Interviewer: The target is a polymerase nucleotidyl transferase domain-containing protein from Kribbella sp. VKM Ac-2571: MWLSTQNTICQTDRMTARLKGRRLRAEAAINGITAWAQLQTDARGLALIGSYAYGRPRMASDVDIVLVTANRERHISGMEWAGSIDRRPRLIRCQEWGPLTERRARLSSGLVVELGVVTGEWLSAPLDPGTAKVLRDGCRVLHDPENLFGRALREVRDPRTT

The starting design is a 90-residue minibinder: GELSEEELEALKEIVKYMMAYGVYYALALLAKNSEKFSEEDIEDFVEWLKNAFENFLENIADAKSAEEVKEIYQDYYKIFMKIFKEVFEQ

Computed backbone of the complex, before any changes:
């Protein structure tokens, strides 16, 4: 037990140290795409989801972001969002998940960012069960000028539907 | 004054080989020091390095000039040196 406790502390310290650099690069990417989104007239909301929102990322974890946009086609036909934070991003997957279009990009640093592209209907009340689950699992709101995420999160936290 | 297509492809192969050698050296050092890392950290570092190297290869393949090849190589050299430093100097 003593040796197990000592080994756990050592492993945790080394894992935390190695993840620090990865977290700093991930946070820089998150901040950069947030700043970019704030300048886009069609960007109605931006939020972090997944392991970086839960606070449990691994070194290889993807950064998962959802963009609520008035111009869906702009963000599924181009890479402006990835280009805002990296000089040479590469698209590695584009996939439809109902109302959400997933765009997965690999950055020069080796960081992978997944952008979910949706319209305002994704956050419309009453929330689709899938949307509600995403928000419940963990969501860090980055840009929300119309309070779309704010209203949706209140519905998830206080579902007085029945 | 620009390189022929054949000369450009030769330059691409040279810089890809040079970068691959550096990446291979980093992997060899990781293996030699593997007892200092958890298996999870090794897997994650290898995946991280692989992702960055794949982006390098794809961007070199798409390069249209010697200037572009040089710029990409210099950018990725800095990226890999930073990764190496963060892993092996902690």
């Amino acid at each position: 037990m003593w040796l197990s406790t000592q080994n756990t502390i050592c492993q945790t310290d080394r894992m935390t140290a190695r993840l620090k650099g990865r977290r700093l690069r991930a946070e820089a990417a998150i901040n950069g795409i947030t700043a970019w989104a704030q300048l886009q007239t069609d960007a109605r909301g931006l939020a972090l989801i997944g392991s970086y929102a839960y606070g449990r990322p691994r070194m290889a974890s993807d950064v998962d972001i959802v963009l609520v946009t008035a111009n869906r086609e702009r963000h599924i036909s181009g890479m402006e969002w990835a280009g805002s934070i990296d000089r040479r991003p590469r698209l590695i997957r584009c996939q439809e998940w109902g109302p959400l279009t997933e765009r997965r990009a690999r950055l020069s640093s080796g960081l992978v960012v997944e952008l979910g592209v949706v319209t305002g209907e994704w956050l419309s009340a009453p929330l689709d069960p899938g949307t509600a689950k995403v928000l419940r699992d963990g969501c860090r709101v980055l840009h929300d000028p119309e309070n779309l995420f704010g209203r949706a999160l209140r519905e998830v936290r206080d579902p007085r539907t029945t | 004054g620009e390189l022929s297509e054949e000369e450009l492809e030769a330059l691409k192969e040279i810089v890809k080989y040079m970068m691959a050698y550096g990446v291979y050296y980093a992997l060899a050092l990781l293996a030699k020091n593997s007892e200092k890392f958890s298996e999870e950290d090794i897997e994650d570092f290898v995946e991280w390095l692989k992702n960055a190297f794949e982006n390098f290869l794809e961007n070199i393949a798409d390069a249209k000039s010697a200037e572009e090849v040089k710029e990409i190589y210099q950018d990725y050299y800095k990226i890999f040196m930073k990764i190496f430093k963060e892993v092996f100097e902690q």

What does the site look like?

Designer: It is rich in arginine, including target Arg18, Arg58, Arg88, Arg90 and Arg106, with a nonpolar patch at Met59 and Ala60. The binder faces it mainly with helices 2 and 3. Every structure and binding effect we discuss is computed, not measured.

Interviewer: What would you expect from E40Q+E43Q+F45H+E54P, in helix 2?

Designer: Binder Glu40 and Glu54 form salt bridges to target Arg58 and Arg106, while Glu43 and Phe45 graze target Arg58 and Met59. Predicted binding is far weaker, with no reliable placement. Lost negative charge and a helix-disrupting proline may both contribute.

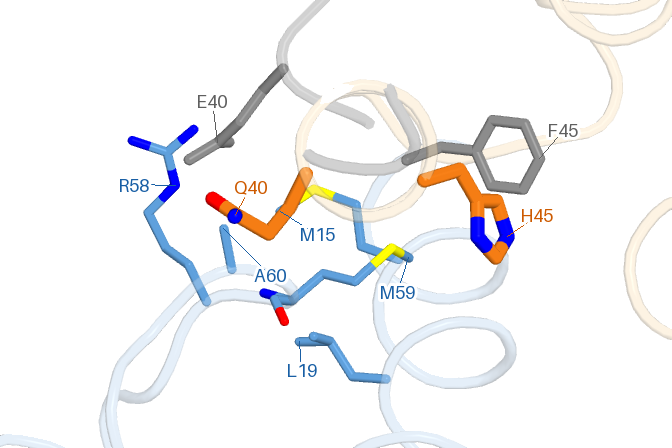
F45H and E40Q overlaid on the starting pose near target Arg58 and Met59, with old side chains gray, new ones orange and target residues blue. These views use one predicted model apiece and draw its polar contacts as dashes; a bond that most other predictions lack is treated as absent in the text.

Interviewer: Does F45I+W48L+E54Q+E58Q reduce affinity?

Designer: Besides Phe45 and Glu54, this replaces binder Trp48, against target Arg25, Met59 and Gly110, and Glu58, paired with target Arg90 and Arg106. Yes, predicted affinity falls. The binder sits differently, with its Leu48 against target Gln11, Thr12 and Met15, and neither new glutamine engaged. Losing the ring and both charges plausibly unseats it.

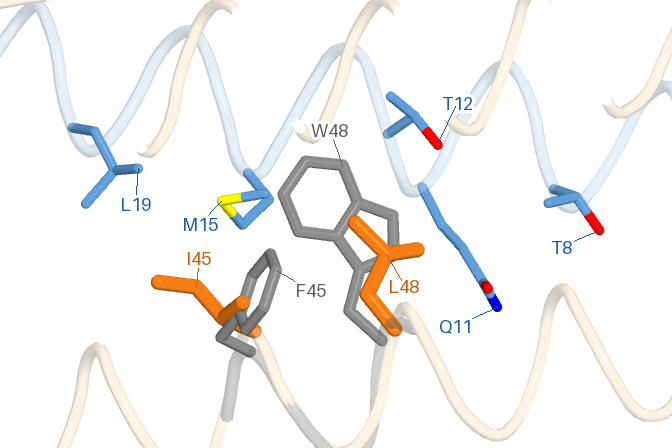
W48L and F45I in the variant's pose, near target Gln11, Thr12, Met15 and Leu19.

Interviewer: Does N55L impair binding?

Designer: Binder Asn55, in helix 2, hydrogen-bonds to the target backbone at Arg88, Arg106 and Leu107. Yes, modelled binding suffers badly, and no convincing complex emerges. The likely cause is that leucine's side chain cannot make those bonds.

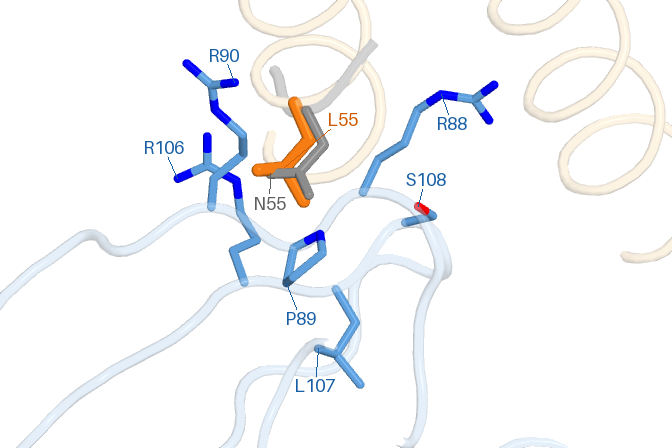
N55L overlaid on the starting pose near target Arg88, Arg106 and Leu107.

Interviewer: Is E54K an improvement on the starting design?

Designer: It reverses the charge paired with target Arg106. No, it is a predicted step backward. The binder repositions and its Lys54 finds no lasting partner, perhaps because the arginines repel it.

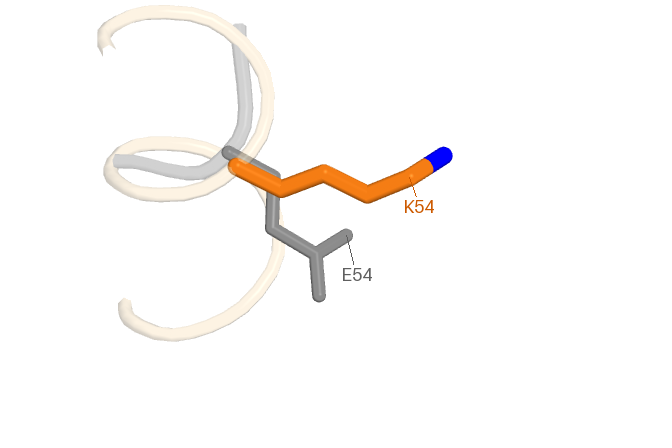
E54K in the variant's pose, with no target residue close enough to draw.

Interviewer: What should N55D do to binding strength?

Designer: It replaces the same backbone-bonding asparagine, and is predicted to strengthen binding greatly. The binder shifts, and its Asp55 bridges target Arg104 and Arg106 while touching Ile92. Binder Asp44 and Asn59 gain hydrogen bonds to the target backbone at Ala60 and Leu91, though Glu40 loses its salt bridge. A short acid apparently suits this arginine pair. This variant becomes the current lead.

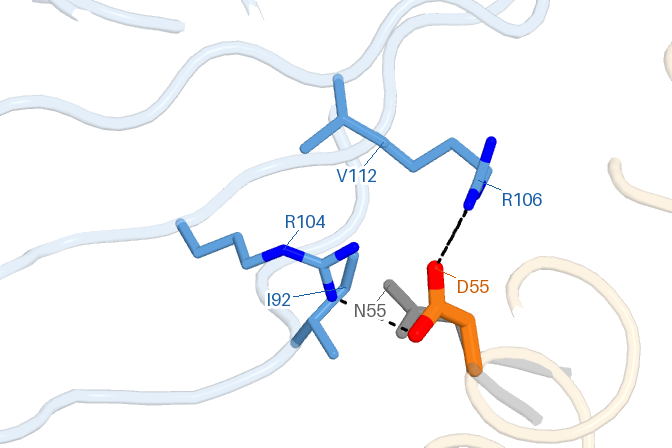
N55D in the variant's pose, beside target Ile92, Arg104 and Arg106.

Interviewer: Does K36Y+E47L+D55Y+Y76W lower affinity?

Designer: Along with Asp55, it changes binder Lys36, Glu47 and Tyr76, which contact target Arg14, Ala60 and Arg106 respectively. Yes, computed affinity drops sharply, and placement is uncertain. Losing the aspartate's bridges is a plausible cause, though it isn't isolated.

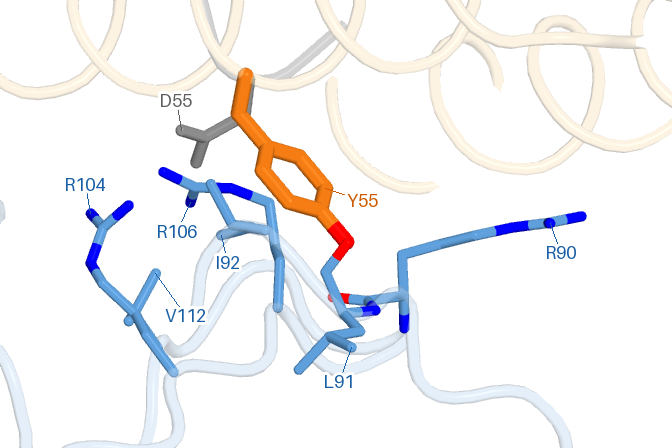
D55Y overlaid on the earlier pose near target Ile92, Arg104 and Arg106.

Interviewer: Is binding impaired by F37L+W48Y+N59V+Q74A?

Designer: Binder Phe37, in a loop, rests on target Arg18, and Trp48 on target Met59 and Ala60. Binder Asn59 bonds to the target backbone, and Gln74 has no regular partner. Yes, predicted binding is much poorer. The binder's Tyr48 keeps the patch and hydrogen-bonds to target Arg106 and Gly110, but Leu37 disengages, and Val59 only leans on target Arg90 and Ile92. Those losses may outweigh the gains.

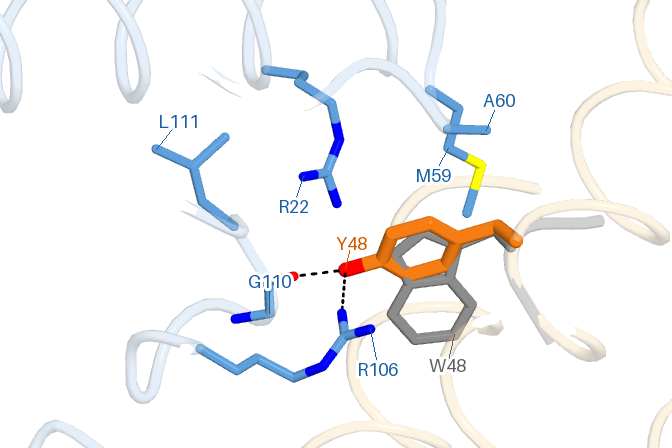
W48Y among target Met59, Ala60, Arg106 and Gly110.

Interviewer: Does S38T+D55V+Y76E+V87E improve on the current lead?

Designer: Binder Asp55 and Tyr76 both meet target Arg106, while Ser38 skims target Gln11, and Val87 target Arg18 and Met59. No, the prediction is a large step backward, without a dependable complex. Removing the aspartate is again suspect, as is putting charge beside the methionine.

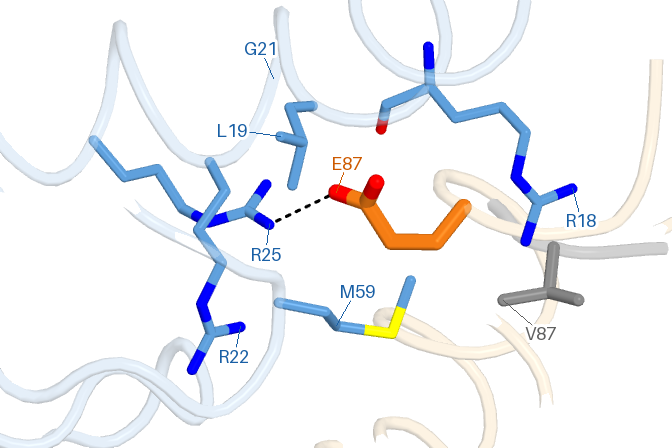
V87E near target Arg18, Arg22 and Met59.

Interviewer: What do you expect from W48K?

Designer: Binder Trp48 covers target Met59 and Ala60. Binding is expected to weaken greatly, and the binder finds no clear seat. Lysine probably covers that patch poorly and brings positive charge near arginines.

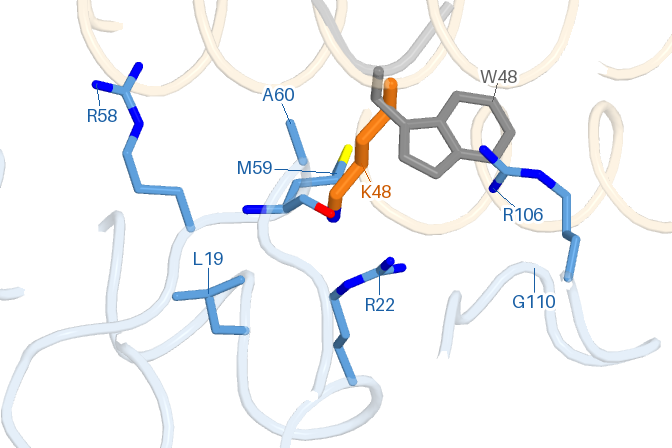
W48K overlaid on the earlier pose near target Arg22, Met59 and Ala60.

Interviewer: Does G22R+K36E+W48Y+K82L reduce affinity?

Designer: Apart from Trp48, binder Gly22 has no stable contact, Lys36 bonds through its backbone to target Arg14, and Lys82 touches target Ser109. No, predicted affinity rises. Binder Glu36, in helix 1, bridges target Arg14 and Arg18. Binder Tyr48 lies against target Arg22, Met59 and Ala60 and bonds to the Gly110 backbone. The binder's Leu82 keeps the serine contact, and its own Arg22 stays unengaged. The new bridges may help, but no mutation can take sole credit. All four carry forward in the current lead.

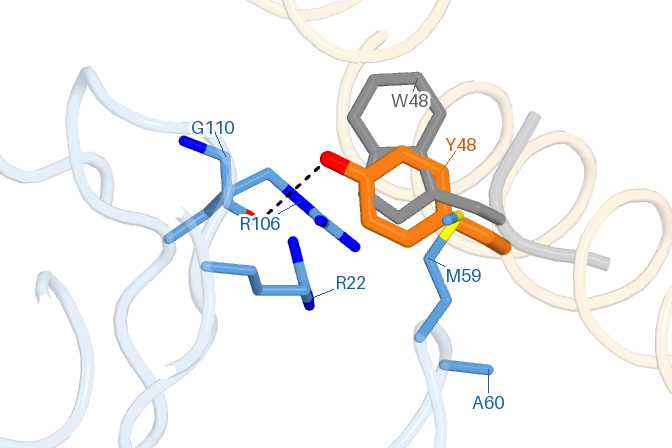
W48Y among target Arg22, Met59, Ala60 and Gly110.

Interviewer: Does E35K impair binding?

Designer: Binder Glu35, in helix 1, only brushes target Gln11. No, modelled binding is left intact. The lysine makes no lasting contact, so this position seems peripheral. The mutation isn't kept.

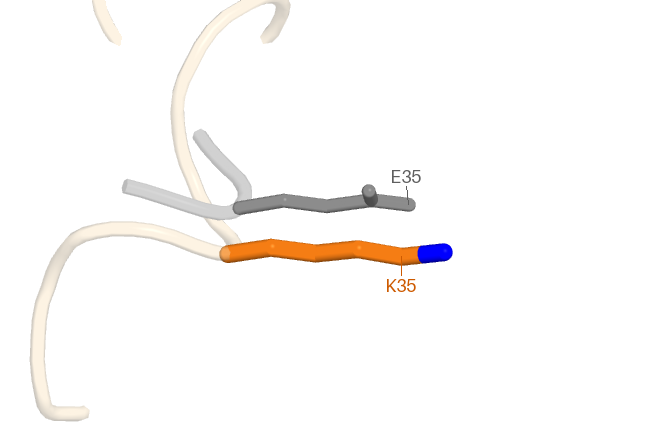
E35K, with no target residue close enough to draw.

Interviewer: Is D41E an improvement?

Designer: Binder Asp41, in helix 2, touches target Met15. No, it is predicted to be roughly equal. Glutamate keeps that contact, and a new bridge from binder Glu47 to target Arg58 brings no evident benefit. The current lead stays.

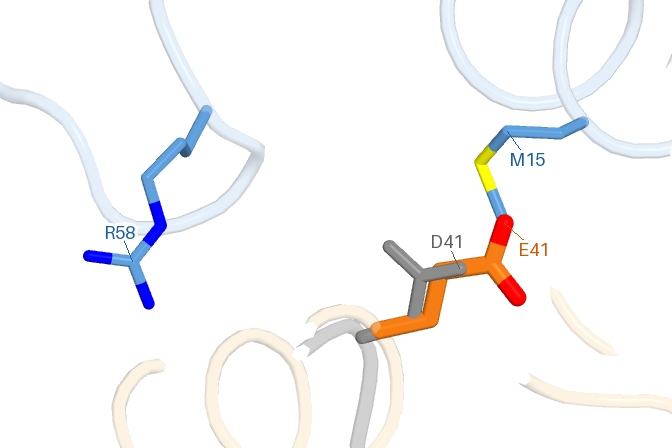
D41E beside target Met15 and Arg58.

Interviewer: What would D41Y+N51V+E58Q+N59E do?

Designer: Beyond Asp41, binder Asn51 grazes target Ala60 and Arg106, Glu58 touches target Ile92, and Asn59 bonds to the backbone of target Leu91. Predicted binding weakens. Binder Tyr41 reaches target Arg18 and Met59, and Glu59 bridges target Arg90, while Val51 and Gln58 change little. However, binder positions 44 and 59 lose their hydrogen bonds to the target backbone, which may matter more.

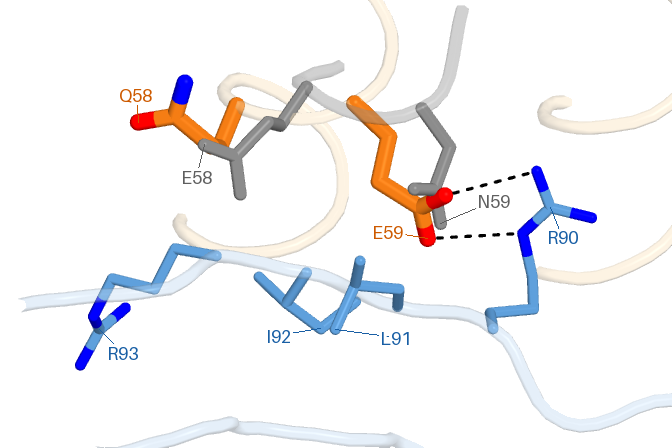
N59E and E58Q near target Arg90, Leu91 and Ile92.

Interviewer: Does E40V reduce affinity?

Designer: Binder Glu40 now bonds to target Arg58 through its backbone. No, computed affinity is about unchanged. Valine hardly reaches that arginine, suggesting the contact is dispensable. The current lead keeps glutamate.

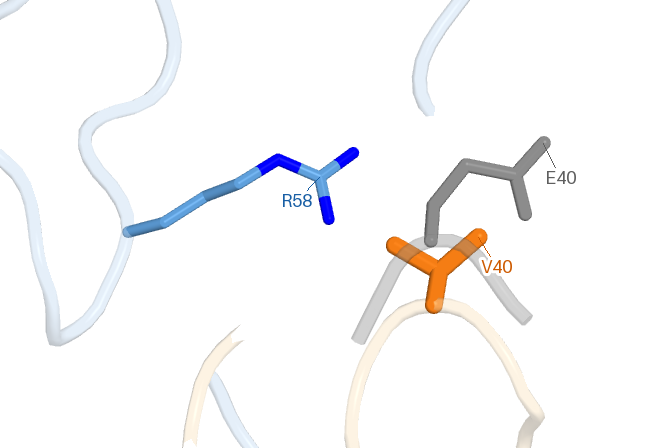
E40V beside target Arg58.

Interviewer: Does F37Y harm binding?

Designer: Binder Phe37 lies against target Met15 and Arg18. No, predicted binding holds about level. Tyrosine retains the arginine contact, so either ring seems to serve. The mutation isn't adopted.

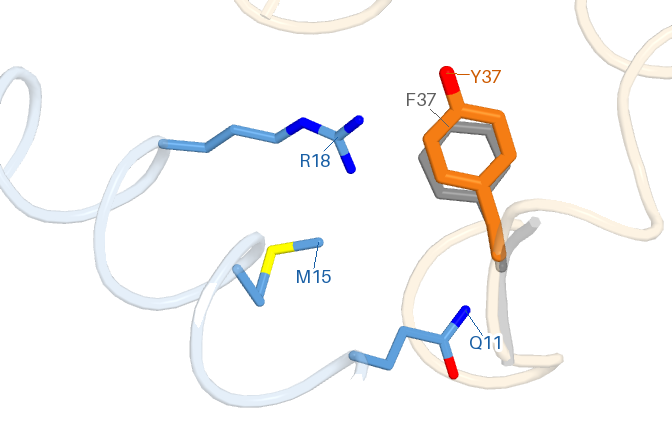
F37Y near target Gln11, Met15 and Arg18.

Interviewer: Would D41R+Y48N+A52Y+D55E beat the current lead?

Designer: Binder Asp41 touches target Met15, Tyr48 covers the nonpolar patch, Ala52 just reaches target Arg106, and Asp55 holds the arginine pair. No, it is predicted to be far worse, with no trustworthy placement. Ring loss, crowding or added positive charge could be responsible, so glutamate at 55 can't be judged alone.

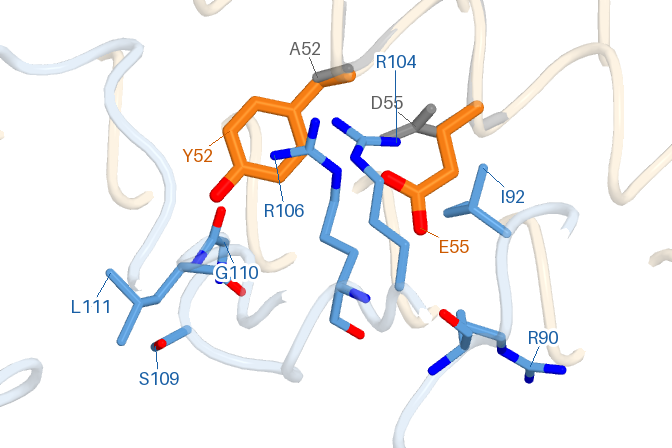
D55E and A52Y overlaid on the earlier pose near target Ile92, Arg104 and Arg106.

Interviewer: How should E47F affect binding?

Designer: Binder Glu47, in helix 2, rests against target Ala60. Binding is predicted to weaken greatly, leaving no well-defined complex. That modest contact doesn't explain so large a loss, though the charge near target Arg58 might matter.

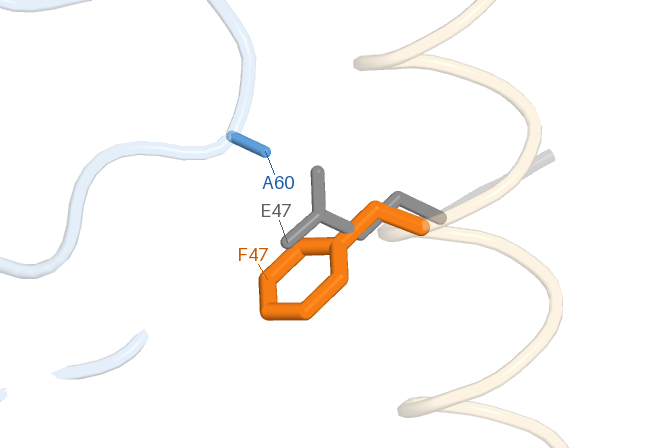
E47F overlaid on the earlier pose beside target Ala60.

Interviewer: Does E47D+A52T+Y76S+I83R reduce affinity?

Designer: Alongside Glu47 and Ala52, it changes binder Tyr76 and Ile83 in helix 3, which meet target Arg106 and Met59. Yes, predicted affinity falls steeply, and the binder's position is unresolved. Lost helix 3 packing and another positive charge are possible causes.

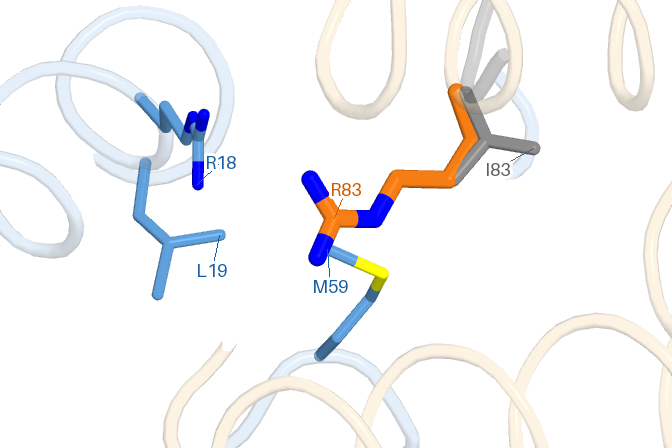
I83R overlaid on the earlier pose near target Arg18, Leu19 and Met59.

Interviewer: Which design comes out best overall?

Designer: The one carrying G22R+K36E+W48Y+N55D+K82L. It has a confidently modelled interface and is predicted to bind far better than the start: GELSEEELEALKEIVKYMMAYRVYYALALLAKNSEEFSEEDIEDFVEYLKNAFEDFLENIADAKSAEEVKEIYQDYYKIFMLIFKEVFEQ

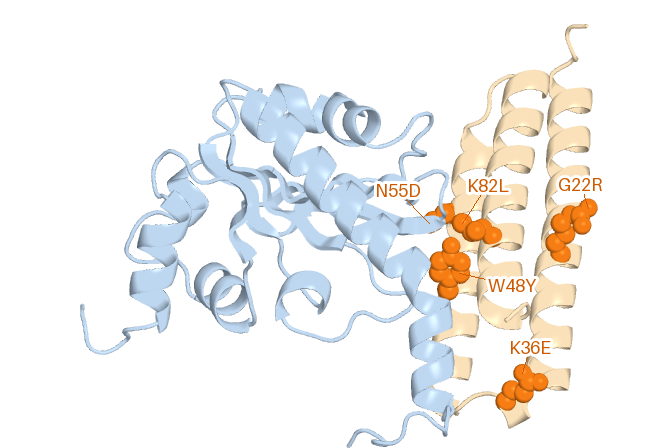
The whole final complex, with the target pale blue, the binder pale orange and side chains that differ from the start as orange spheres.

Interviewer: So what does this target want from a binder?

Designer: The predictions favor well-placed acids facing its arginines. The clearest case is binder Asp55, between target Arg104 and Arg106. In the final model, binder Glu36 also pairs with target Arg14 and Arg18, Asp44 with target Arg58, Glu71 and Asp75 with target Arg88 and Arg90, and Glu86 with target Arg25, though none of these is changed alone.

They also favor an aromatic residue at binder position 48, joining Phe45, Ile83 and Val87 around target Met59. Keeping binder Glu47 looks worthwhile, as do the hydrogen bonds from Asp44 and Asn59 to the target backbone. Binder positions 35, 37, 40 and 41 tolerate the single mutations tried. The predictions argue against leucine at 55, lysine at 48 or 54, and phenylalanine at 47, and, less certainly, against stripping several acids from helix 2 at once.